# Redesigning a minibinder, swap by swap

Our target was a catechol 2,3-dioxygenase-like lactoylglutathione lyase family enzyme from Thermoactinomycetaceae.

Target sequence: MQLVEQHLVVSDLKRSTDFYEKKLGFTLGYDTGNNILFYWLDPEHQSMLGLWQQGSAGNGPDSSGPDTSQIIRQHLAFQLPLPQFHETVQRLKEDGLQITDFFGNETEEGSVHPWMPIVSVYFPDPDGHVLELLSFLPEQPRPDWPAMSYSEWQQRIADKG

Starting binder sequence: GLIEKIKEQIEKFKDNPPIYEAAQEMFDQIMEKVEETGDEDKAESVLIILLDKLKQLYIFTNQ

Predicted complex (target, then binder):
């Protein structure tokens, strides 16, 4: 079972379009004409992110989309292969995004959640939705290790030999 | 509040001391950051992420 569709409510669709297209590089897949846009999340065009203008009626009174009367903060995580994760983080920082680690500190490398394990970074969209970029790491899970910087993870793994 | 929910989530690990200690260490580090910042929105965001990941940690360790 694979998730192929997720939706966000946004306060200003134009502003969010500029963010998701120009900053994140997402490609518009479908414009409903009703202030709802769908973006491709993968190169195979199998999954989509829907952006819904706050106050839009969606597909009518019994819409299957989110309640657009208010914006409720969501958390979305996007997975990338490790080389692309590092390249993307660098590009987003160069484009002026404030990229933070698990502890809320600005980062260039991300932090590791050892219980997965993953390396990840966080940044908000224009409405404060929490976006996370992550990559799975090849080592064994360490749920008894706290979150740490990617450099600390690499050092600790190397020390274990 | 949010801090109370985090403490409740951490207490779920009390029967696994190494994981409990790691969870407490993450909480202590985040609370230091929260106390340093004057920005309530940033503090809330960090605490929400901590709570989410502590729930994820619990799921991964109690299957």
């Amino acid at each position: 079972m694979q998730l192929v569709e997720q939706h966000l409510v946004v306060s200003d669709l134009k502003r969010s379009t500029d963010f998701y297209e120009k900053k994140l590089g997402f490609t518009l897949g479908y414009d409903t004409g009703n202030n709802i846009l769908f973006y491709w999340l993968d190169p195979e065009h199998q999954s989509m992110l829907g952006l819904w203008q706050q106050g839009s009626a969606g597909n009518g009174p019994d819409s299957s989309g989110p309640d657009t009367s208010q914006i409720i903060r969501q958390h979305l995580a996007f997975q990338l292969p490790l080389p692309q994760f590092h390249e993307t983080v660098q590009r987003l920082k160069e484009d002026g995004l404030q990229i933070t680690d698990f502890f809320g500190n600005e980062t260039e490398e991300g932090s590791v959640h050892p219980w997965m394990p993953i390396v990840s970074v966080y940044f908000p969209d224009p409405d404060g939705h929490v976006l996370e970029l992550l990559s799975f790491l090849p080592e064994q899970p360490r749920p008894d290790w706290p979150a740490m910087s990617y450099s600390e993870w690499q050092q600790r793994i190397a020390d274990k030999g | 509040g949010l801090i109370e929910k985090i403490k409740e989530q951490i207490e779920k690990f009390k029967d696994n001391p190494p994981i409990y200690e790691a969870a407490q260490e993450m909480f202590d580090q985040i609370m230091e950051k929260v106390e340093e910042t004057g920005d309530e929105d940033k503090a809330e965001s960090v605490l929400i992420i901590l709570l989410d990941k502590l729930k994820q940690l619990y799921i991964f360790t109690n299957q």

Every structure here came from a model, and every effect on binding was computed from those structures rather than measured.

## 1. K33L, I48W and Q56F

We began with the starting binder as the template, our name for the best design so far. Its Lys33, on helix 2, hydrogen-bonded to target Asn105. On helix 3, Ile48 grazed target Arg73, and Gln56 hydrogen-bonded to target Trp115.

In the prediction, swapping all three seemed to hurt, so the template stayed. Leu33 lay against target Gly104 and Trp48 against target His75, while Phe56 found no lasting partner. Neither leucine nor phenylalanine has a side chain that can hydrogen-bond, and the lost bonds may have outweighed the new packing.

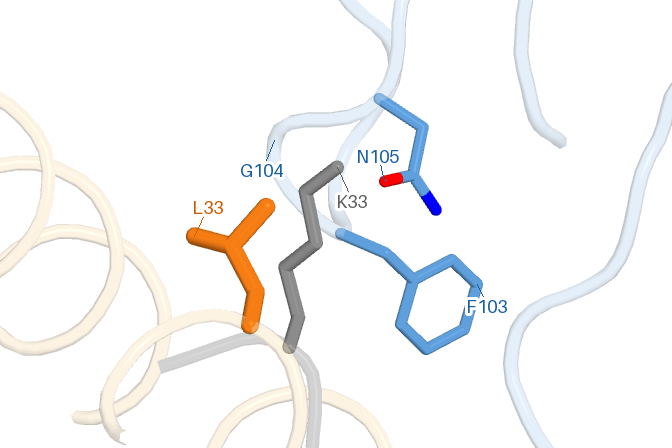
K33L near target Phe103, Gly104 and Asn105, with the old side chain gray, the new one orange and target residues blue. Throughout, dashed lines are the polar contacts of just the one model drawn; the text counts only contacts that most of the models share.

## 2. K33Q, L50H and L57Q

This round paired another swap at Lys33, the partner of target Asn105, with two on helix 3. There, Leu50 rested on target Phe102, and Leu57 on target Trp115 and Pro143.

Upon these swaps, the complex was predicted to form less readily, and they were dropped. The model could not place the binder reliably. Polar groups facing those nonpolar rings were a plausible cause, though we could not single out one swap.

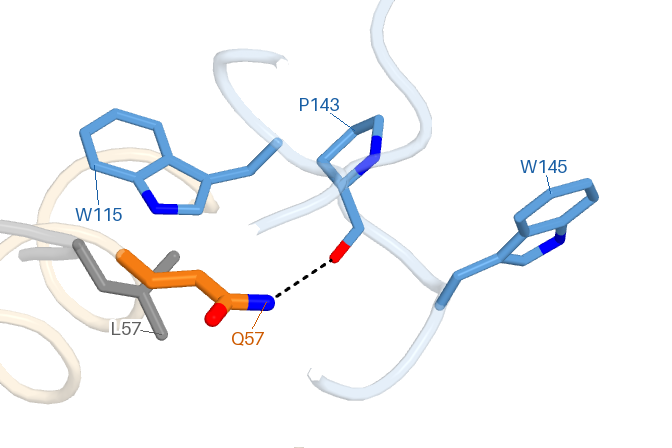
L57Q beside target Trp115, Pro143 and Trp145.

## 3. I19Y and A22D

On helix 2, Ile19 and Ala22 lay along a target loop, the first against Pro143 and Asp144, the second against Asp144, Trp145 and Pro146.

The variant was predicted to bind far worse and was set aside. With no trustworthy structure, we could only infer why: aspartate might repel target Asp144, and tyrosine might crowd the loop.

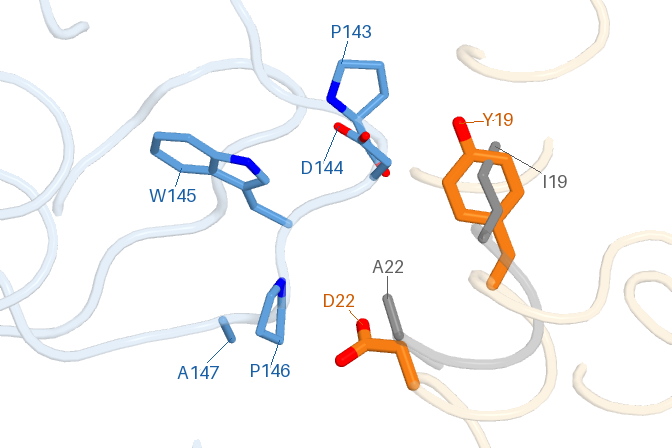
A22D and I19Y along the target loop from Pro143 to Ala147.

## 4. Q29S, I30H and L57R

Binder Gln29 touched target Phe103, Ile30 touched both Phe102 and Phe103, and Leu57 met the target's Trp115 and Pro143.

These changes seemed to hurt badly in the model, and the template stood. The binder's position was again uncertain. As in round 2, polar or charged groups had replaced hydrocarbon, probably a poor trade against aromatic rings.

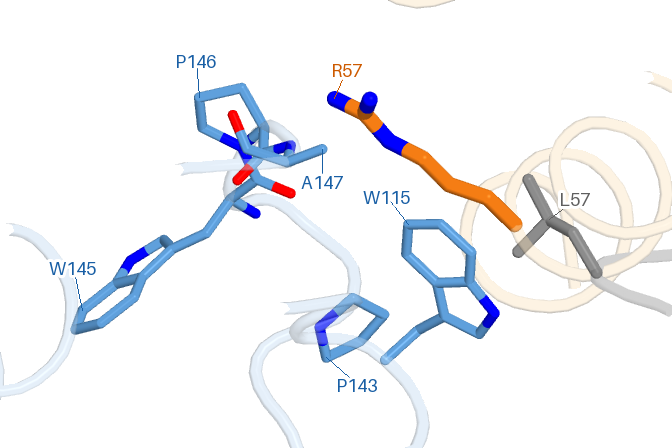
L57R near target Trp115, Pro143 and Trp145.

## 5. E25K, L50K and F60N

Binder Glu25 leaned on target Pro146. Over on helix 3, Leu50 covered target Phe102, and Phe60 lay against target Trp115 and Met116.

Upon these swaps, the modelled complex formed much less readily, so none was kept. No dependable arrangement emerged. Burying lysine beside target Phe102 could be costly, but the charge reversal at 25 or the lost ring at 60 might also have mattered.

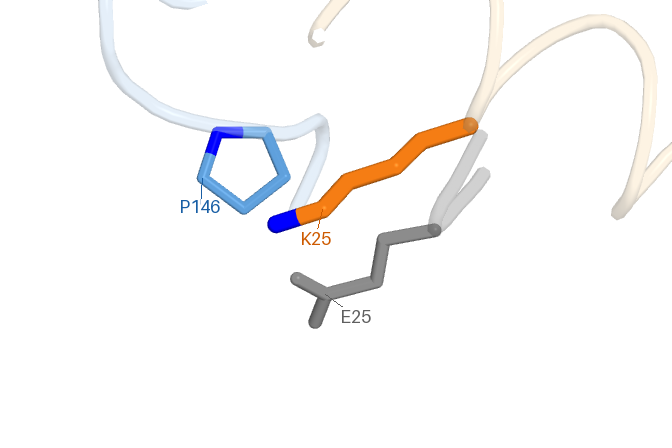
E25K beside target Pro146.

## 6. M26E

Now consider Met26 alone. It reached from helix 2 to the target's Phe102, Trp115, Pro146 and Ala147.

The M26E variant was predicted to bind worse and was discarded. Glutamate still touched target Pro146 and Ala147, even hydrogen-bonding to the Ala147 backbone, but it let go of both aromatic residues. Binder Lys53 also lost its packing against target Trp115, and binder Gln56 its hydrogen bond to it. Apparently the new bond could not make up for losing methionine's flexible, nonpolar reach.

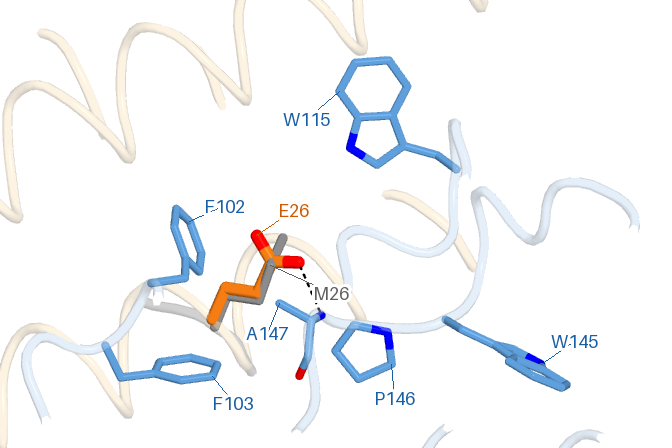
M26E among target Phe102, Trp115, Pro146 and Ala147.

## 7. A22I

We returned to binder Ala22, which nestled against target Asp144, Trp145 and Pro146.

The A22I change seemed to hurt predicted binding, and alanine stayed. The model offered no convincing placement. Both replacements tried here were larger than alanine, suggesting that the helix had little room against this loop.

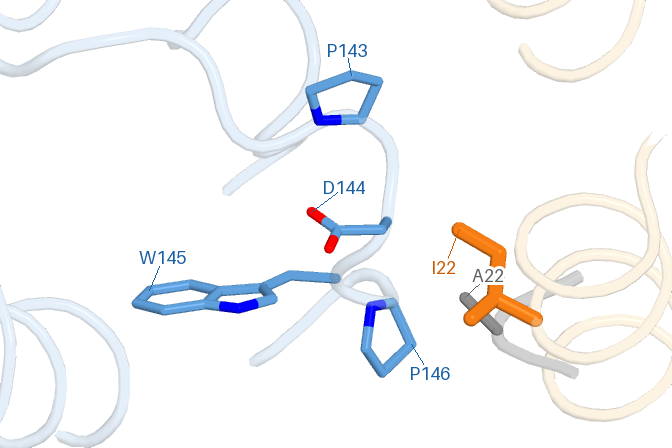
A22I against target Asp144, Trp145 and Pro146.

## 8. E25L, E44R and K53R

Binder Glu25 touched target Pro146, while Glu44 had no regular partner. Lys53, on helix 3, ran past the target's Phe102, His113, Trp115 and Tyr122 and formed a salt bridge with its Glu132.

Upon these swaps, the complex was computed to form less readily, leaving the template unchanged. The structure was too uncertain to read. Arginine kept the charge at 53, but its broad tip may have fitted poorly, and binder Arg44 may have repelled target Arg73.

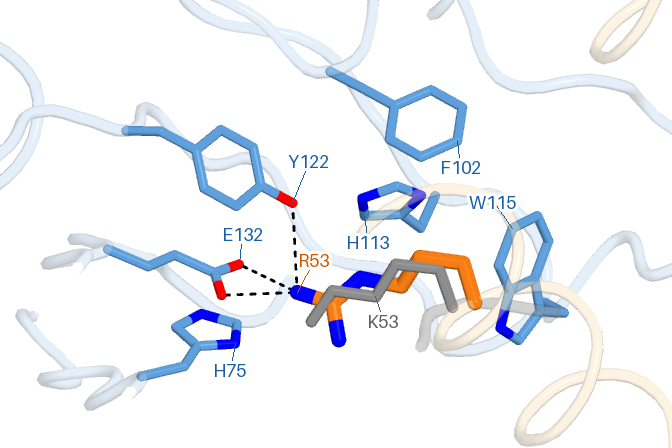
K53R among target Phe102, His113, Trp115, Tyr122 and Glu132.

## 9. I48M and I49V

These two were neighbours on helix 3. Ile48 only brushed target Arg73, and Ile49 sat against target Phe102 and Tyr122.

The variant was predicted to bind better and became the template. Met48 stretched across target Arg73 and the strand residues His75 and Val130. Val49 kept isoleucine's partners and added His75. The binder's Asp41 gained a salt bridge to target Arg73, its Ser45 a hydrogen bond to the same arginine, and its Gln56 a contact with target Met116. Perhaps a flexible side chain beside a smaller one let the helix settle, though neither swap was tried alone.

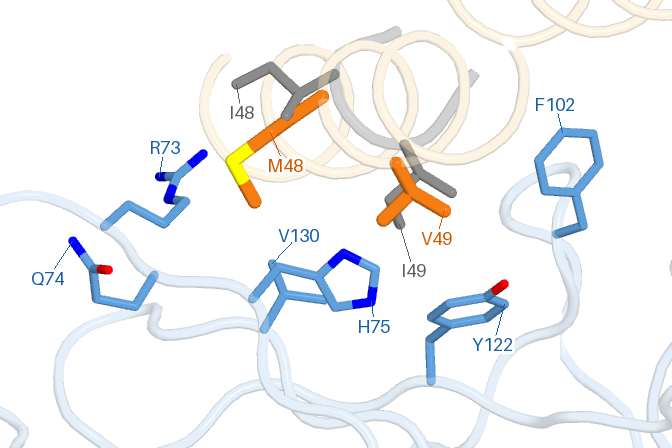
I49V and I48M near target Arg73, His75, Phe102, Tyr122 and Val130.

## 10. V46L

In the new template, Val46 on helix 3 just skimmed the target loop of Phe102, Phe103 and Gly104.

The V46L change seemed to help in the prediction, and we carried it forward. Leucine touched that loop just as lightly, although binder Val49 now reached target Val130. Leucine's own contacts did not explain the gain; its greater preference for helices may have contributed.

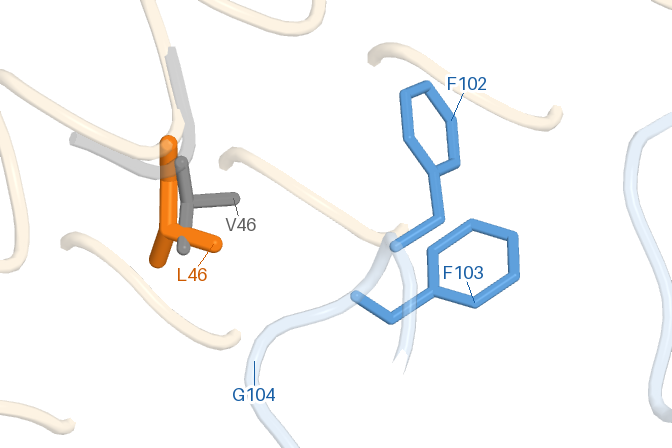
V46L beside target Phe102, Phe103 and Gly104.

## 11. M26V, L46F and M48Y

Binder Met26 spanned target Phe102, Trp115, Pro146 and Ala147. Leu46 lay at the edge of the target's Phe102 loop, and Met48 covered target Arg73, His75 and Val130.

Upon these swaps, the complex was predicted to form far less readily, and we kept the template. No reliable structure resulted. Valine may have been too short to replace methionine, or the new rings too bulky for helix 3 to seat.

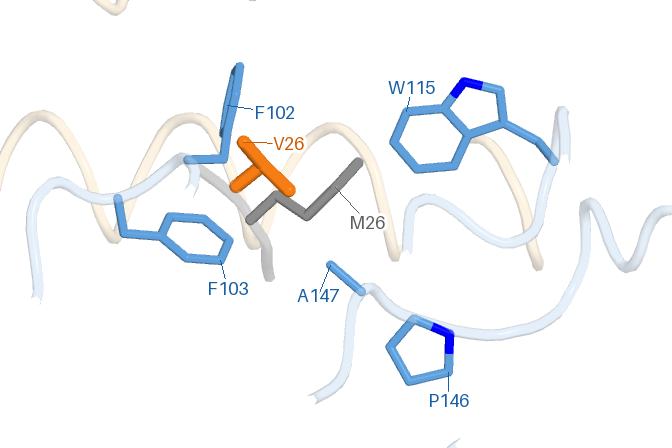
M26V facing target Phe102, Trp115, Pro146 and Ala147.

## 12. S45I

Ser45, on the binder's third helix, hydrogen-bonded to target Arg73.

The S45I variant was expected to bind worse and was not retained. Isoleucine did press against target Arg73 and Val130, but the hydrogen bond vanished. So did binder Asp41's salt bridge to that arginine and binder Lys42's hydrogen bond to the target Gly104 backbone. A small polar residue probably suited this polar cluster better.

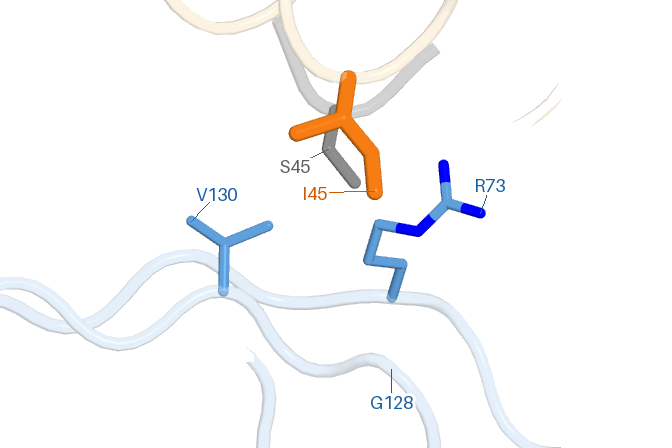
S45I near target Arg73, Gly128 and Val130.

## 13. E4A, K5Q and I19V

Binder Glu4 and Lys5, on helix 1, had no persistent contact with the target. Ile19 touched target Pro143 and Asp144.

These changes seemed to do essentially nothing to predicted binding, so the template stayed. Ala4 and Gln5 remained unengaged, and Val19 kept only target Pro143. The trimmed contact apparently mattered little.

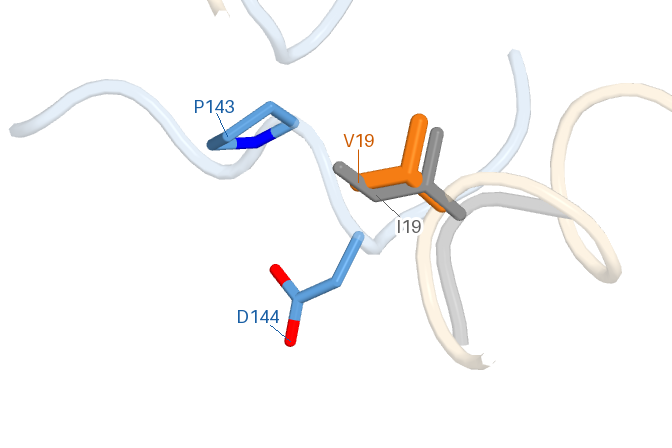
I19V beside target Pro143 and Asp144.

## 14. K12A

Lys12 was another helix 1 residue without a stable partner on the target.

Upon K12A, the modelled complex formed about as readily, and the swap was not adopted. Alanine found no partner either, which presumably explained the indifference.

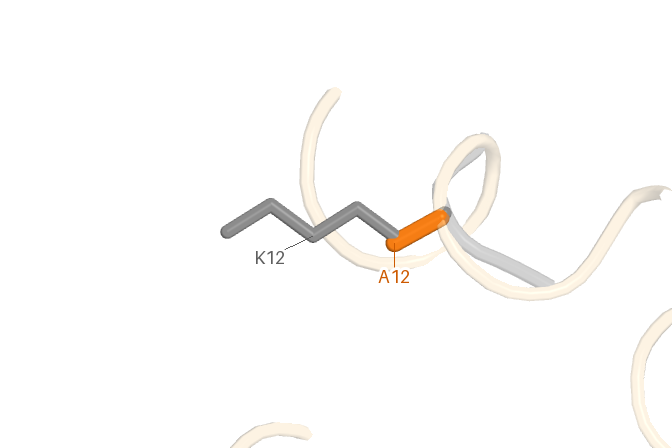
K12A, with no target residue close enough to be drawn.

## 15. I19V and Q29R

On helix 2, Ile19 still met target Pro143 and Asp144, and Gln29 met target Phe103.

The variant was predicted to bind about as well, and the template held. This time Val19 kept only target Asp144, while Arg29 took over the contact with Phe103. Arginine, like glutamine, has a hydrocarbon stem that could rest on a ring.

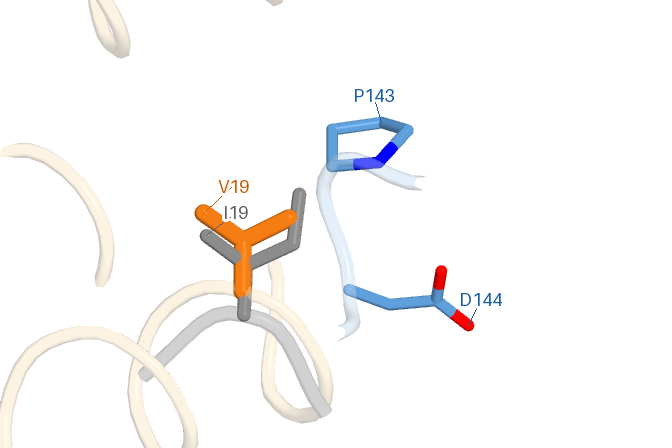
I19V next to target Pro143 and Asp144.

## 16. K5Q, Q29R and F60I

Binder Lys5 made no sustained target contact, Gln29 rested on target Phe103, and Phe60 leaned on target Trp115 and Met116.

Together, these changes seemed to help in the model, giving us a new template. Gln5 stayed unengaged, Arg29 kept Phe103, and Ile60 only grazed phenylalanine's former partners. Binder Val49 lost target Val130, so the contacts offered no clear explanation. K5Q and Q29R had each appeared in a neutral round, but in different company, so we could not credit F60I alone.

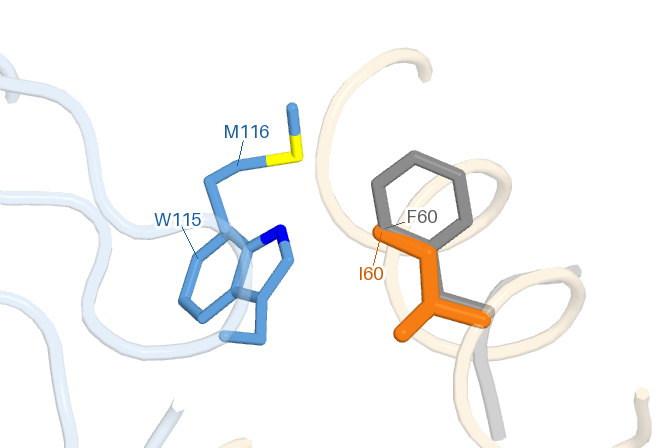
F60I near target Trp115 and Met116.

## 17. I10V

Ile10, on helix 1, did not steadily touch the target.

Upon I10V, the complex was predicted to form about as readily, and isoleucine stayed. Valine made no lasting contact either. Binder Ala22 lost its contact with target Trp145, apparently at little cost.

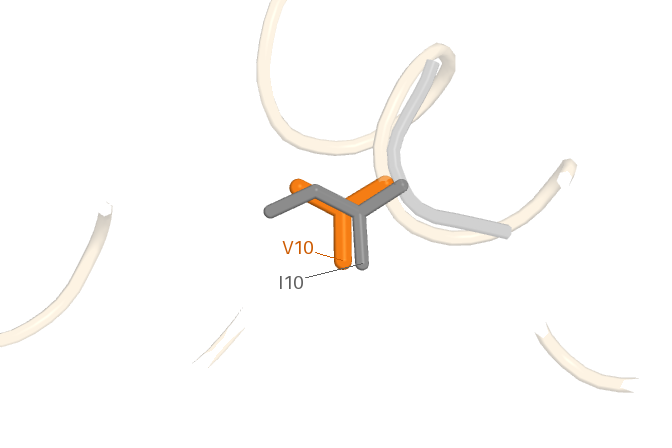
I10V, with no target residue near enough to be shown.

## What the target wanted

The best design came from round 16 and carried K5Q, Q29R, V46L, I48M, I49V and F60I. It was predicted to bind far better than the starting binder, with a confidently modelled interface.

Final binder sequence: GLIEQIKEQIEKFKDNPPIYEAAQEMFDRIMEKVEETGDEDKAESLLMVLLDKLKQLYIITNQ

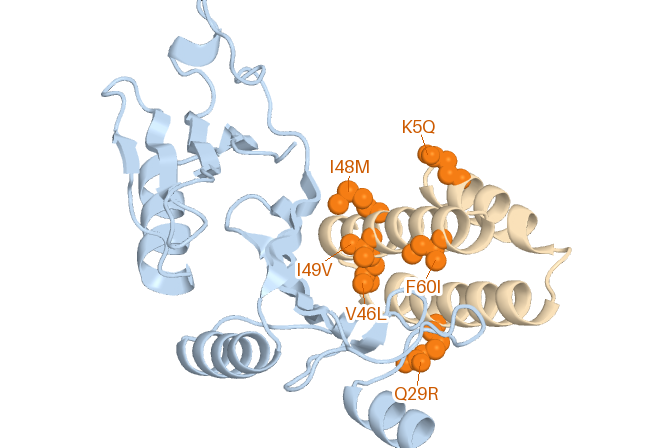
The whole final complex, with the target pale blue, the binder pale orange and side chains that differ from the start as orange spheres.

So what did the predictions favor? First came nonpolar cover for the target's Phe102, Phe103, Trp115 and nearby prolines, supplied by binder Met26, Ile30, Leu50 and Leu57. Every variant with a polar or charged residue at those positions fared worse, although only M26E was tested alone. Against the target's Pro143 to Pro146 loop, the predictions favored a small alanine at binder position 22 and tolerated isoleucine or valine at 19.

On helix 3, they favored leucine at 46 and the pairing of flexible Met48 with compact Val49 over the target's strands. Around that packing, the best design had well-matched polar partners: its Asp41, Glu44 and Ser45 met target Arg73, its Asp52 met His75, and its Lys53 met Glu132. Binder Lys33, Lys42 and Gln56 hydrogen-bonded to target Asn105, Gly104 and Trp115, respectively.

The predictions argued against charge in the aromatic patch, bulk at binder position 22, and trading Ser45's hydrogen bond for hydrophobic contact. More tentatively, since those swaps came in groups, they also disfavored aromatic rings at binder positions 46 and 48.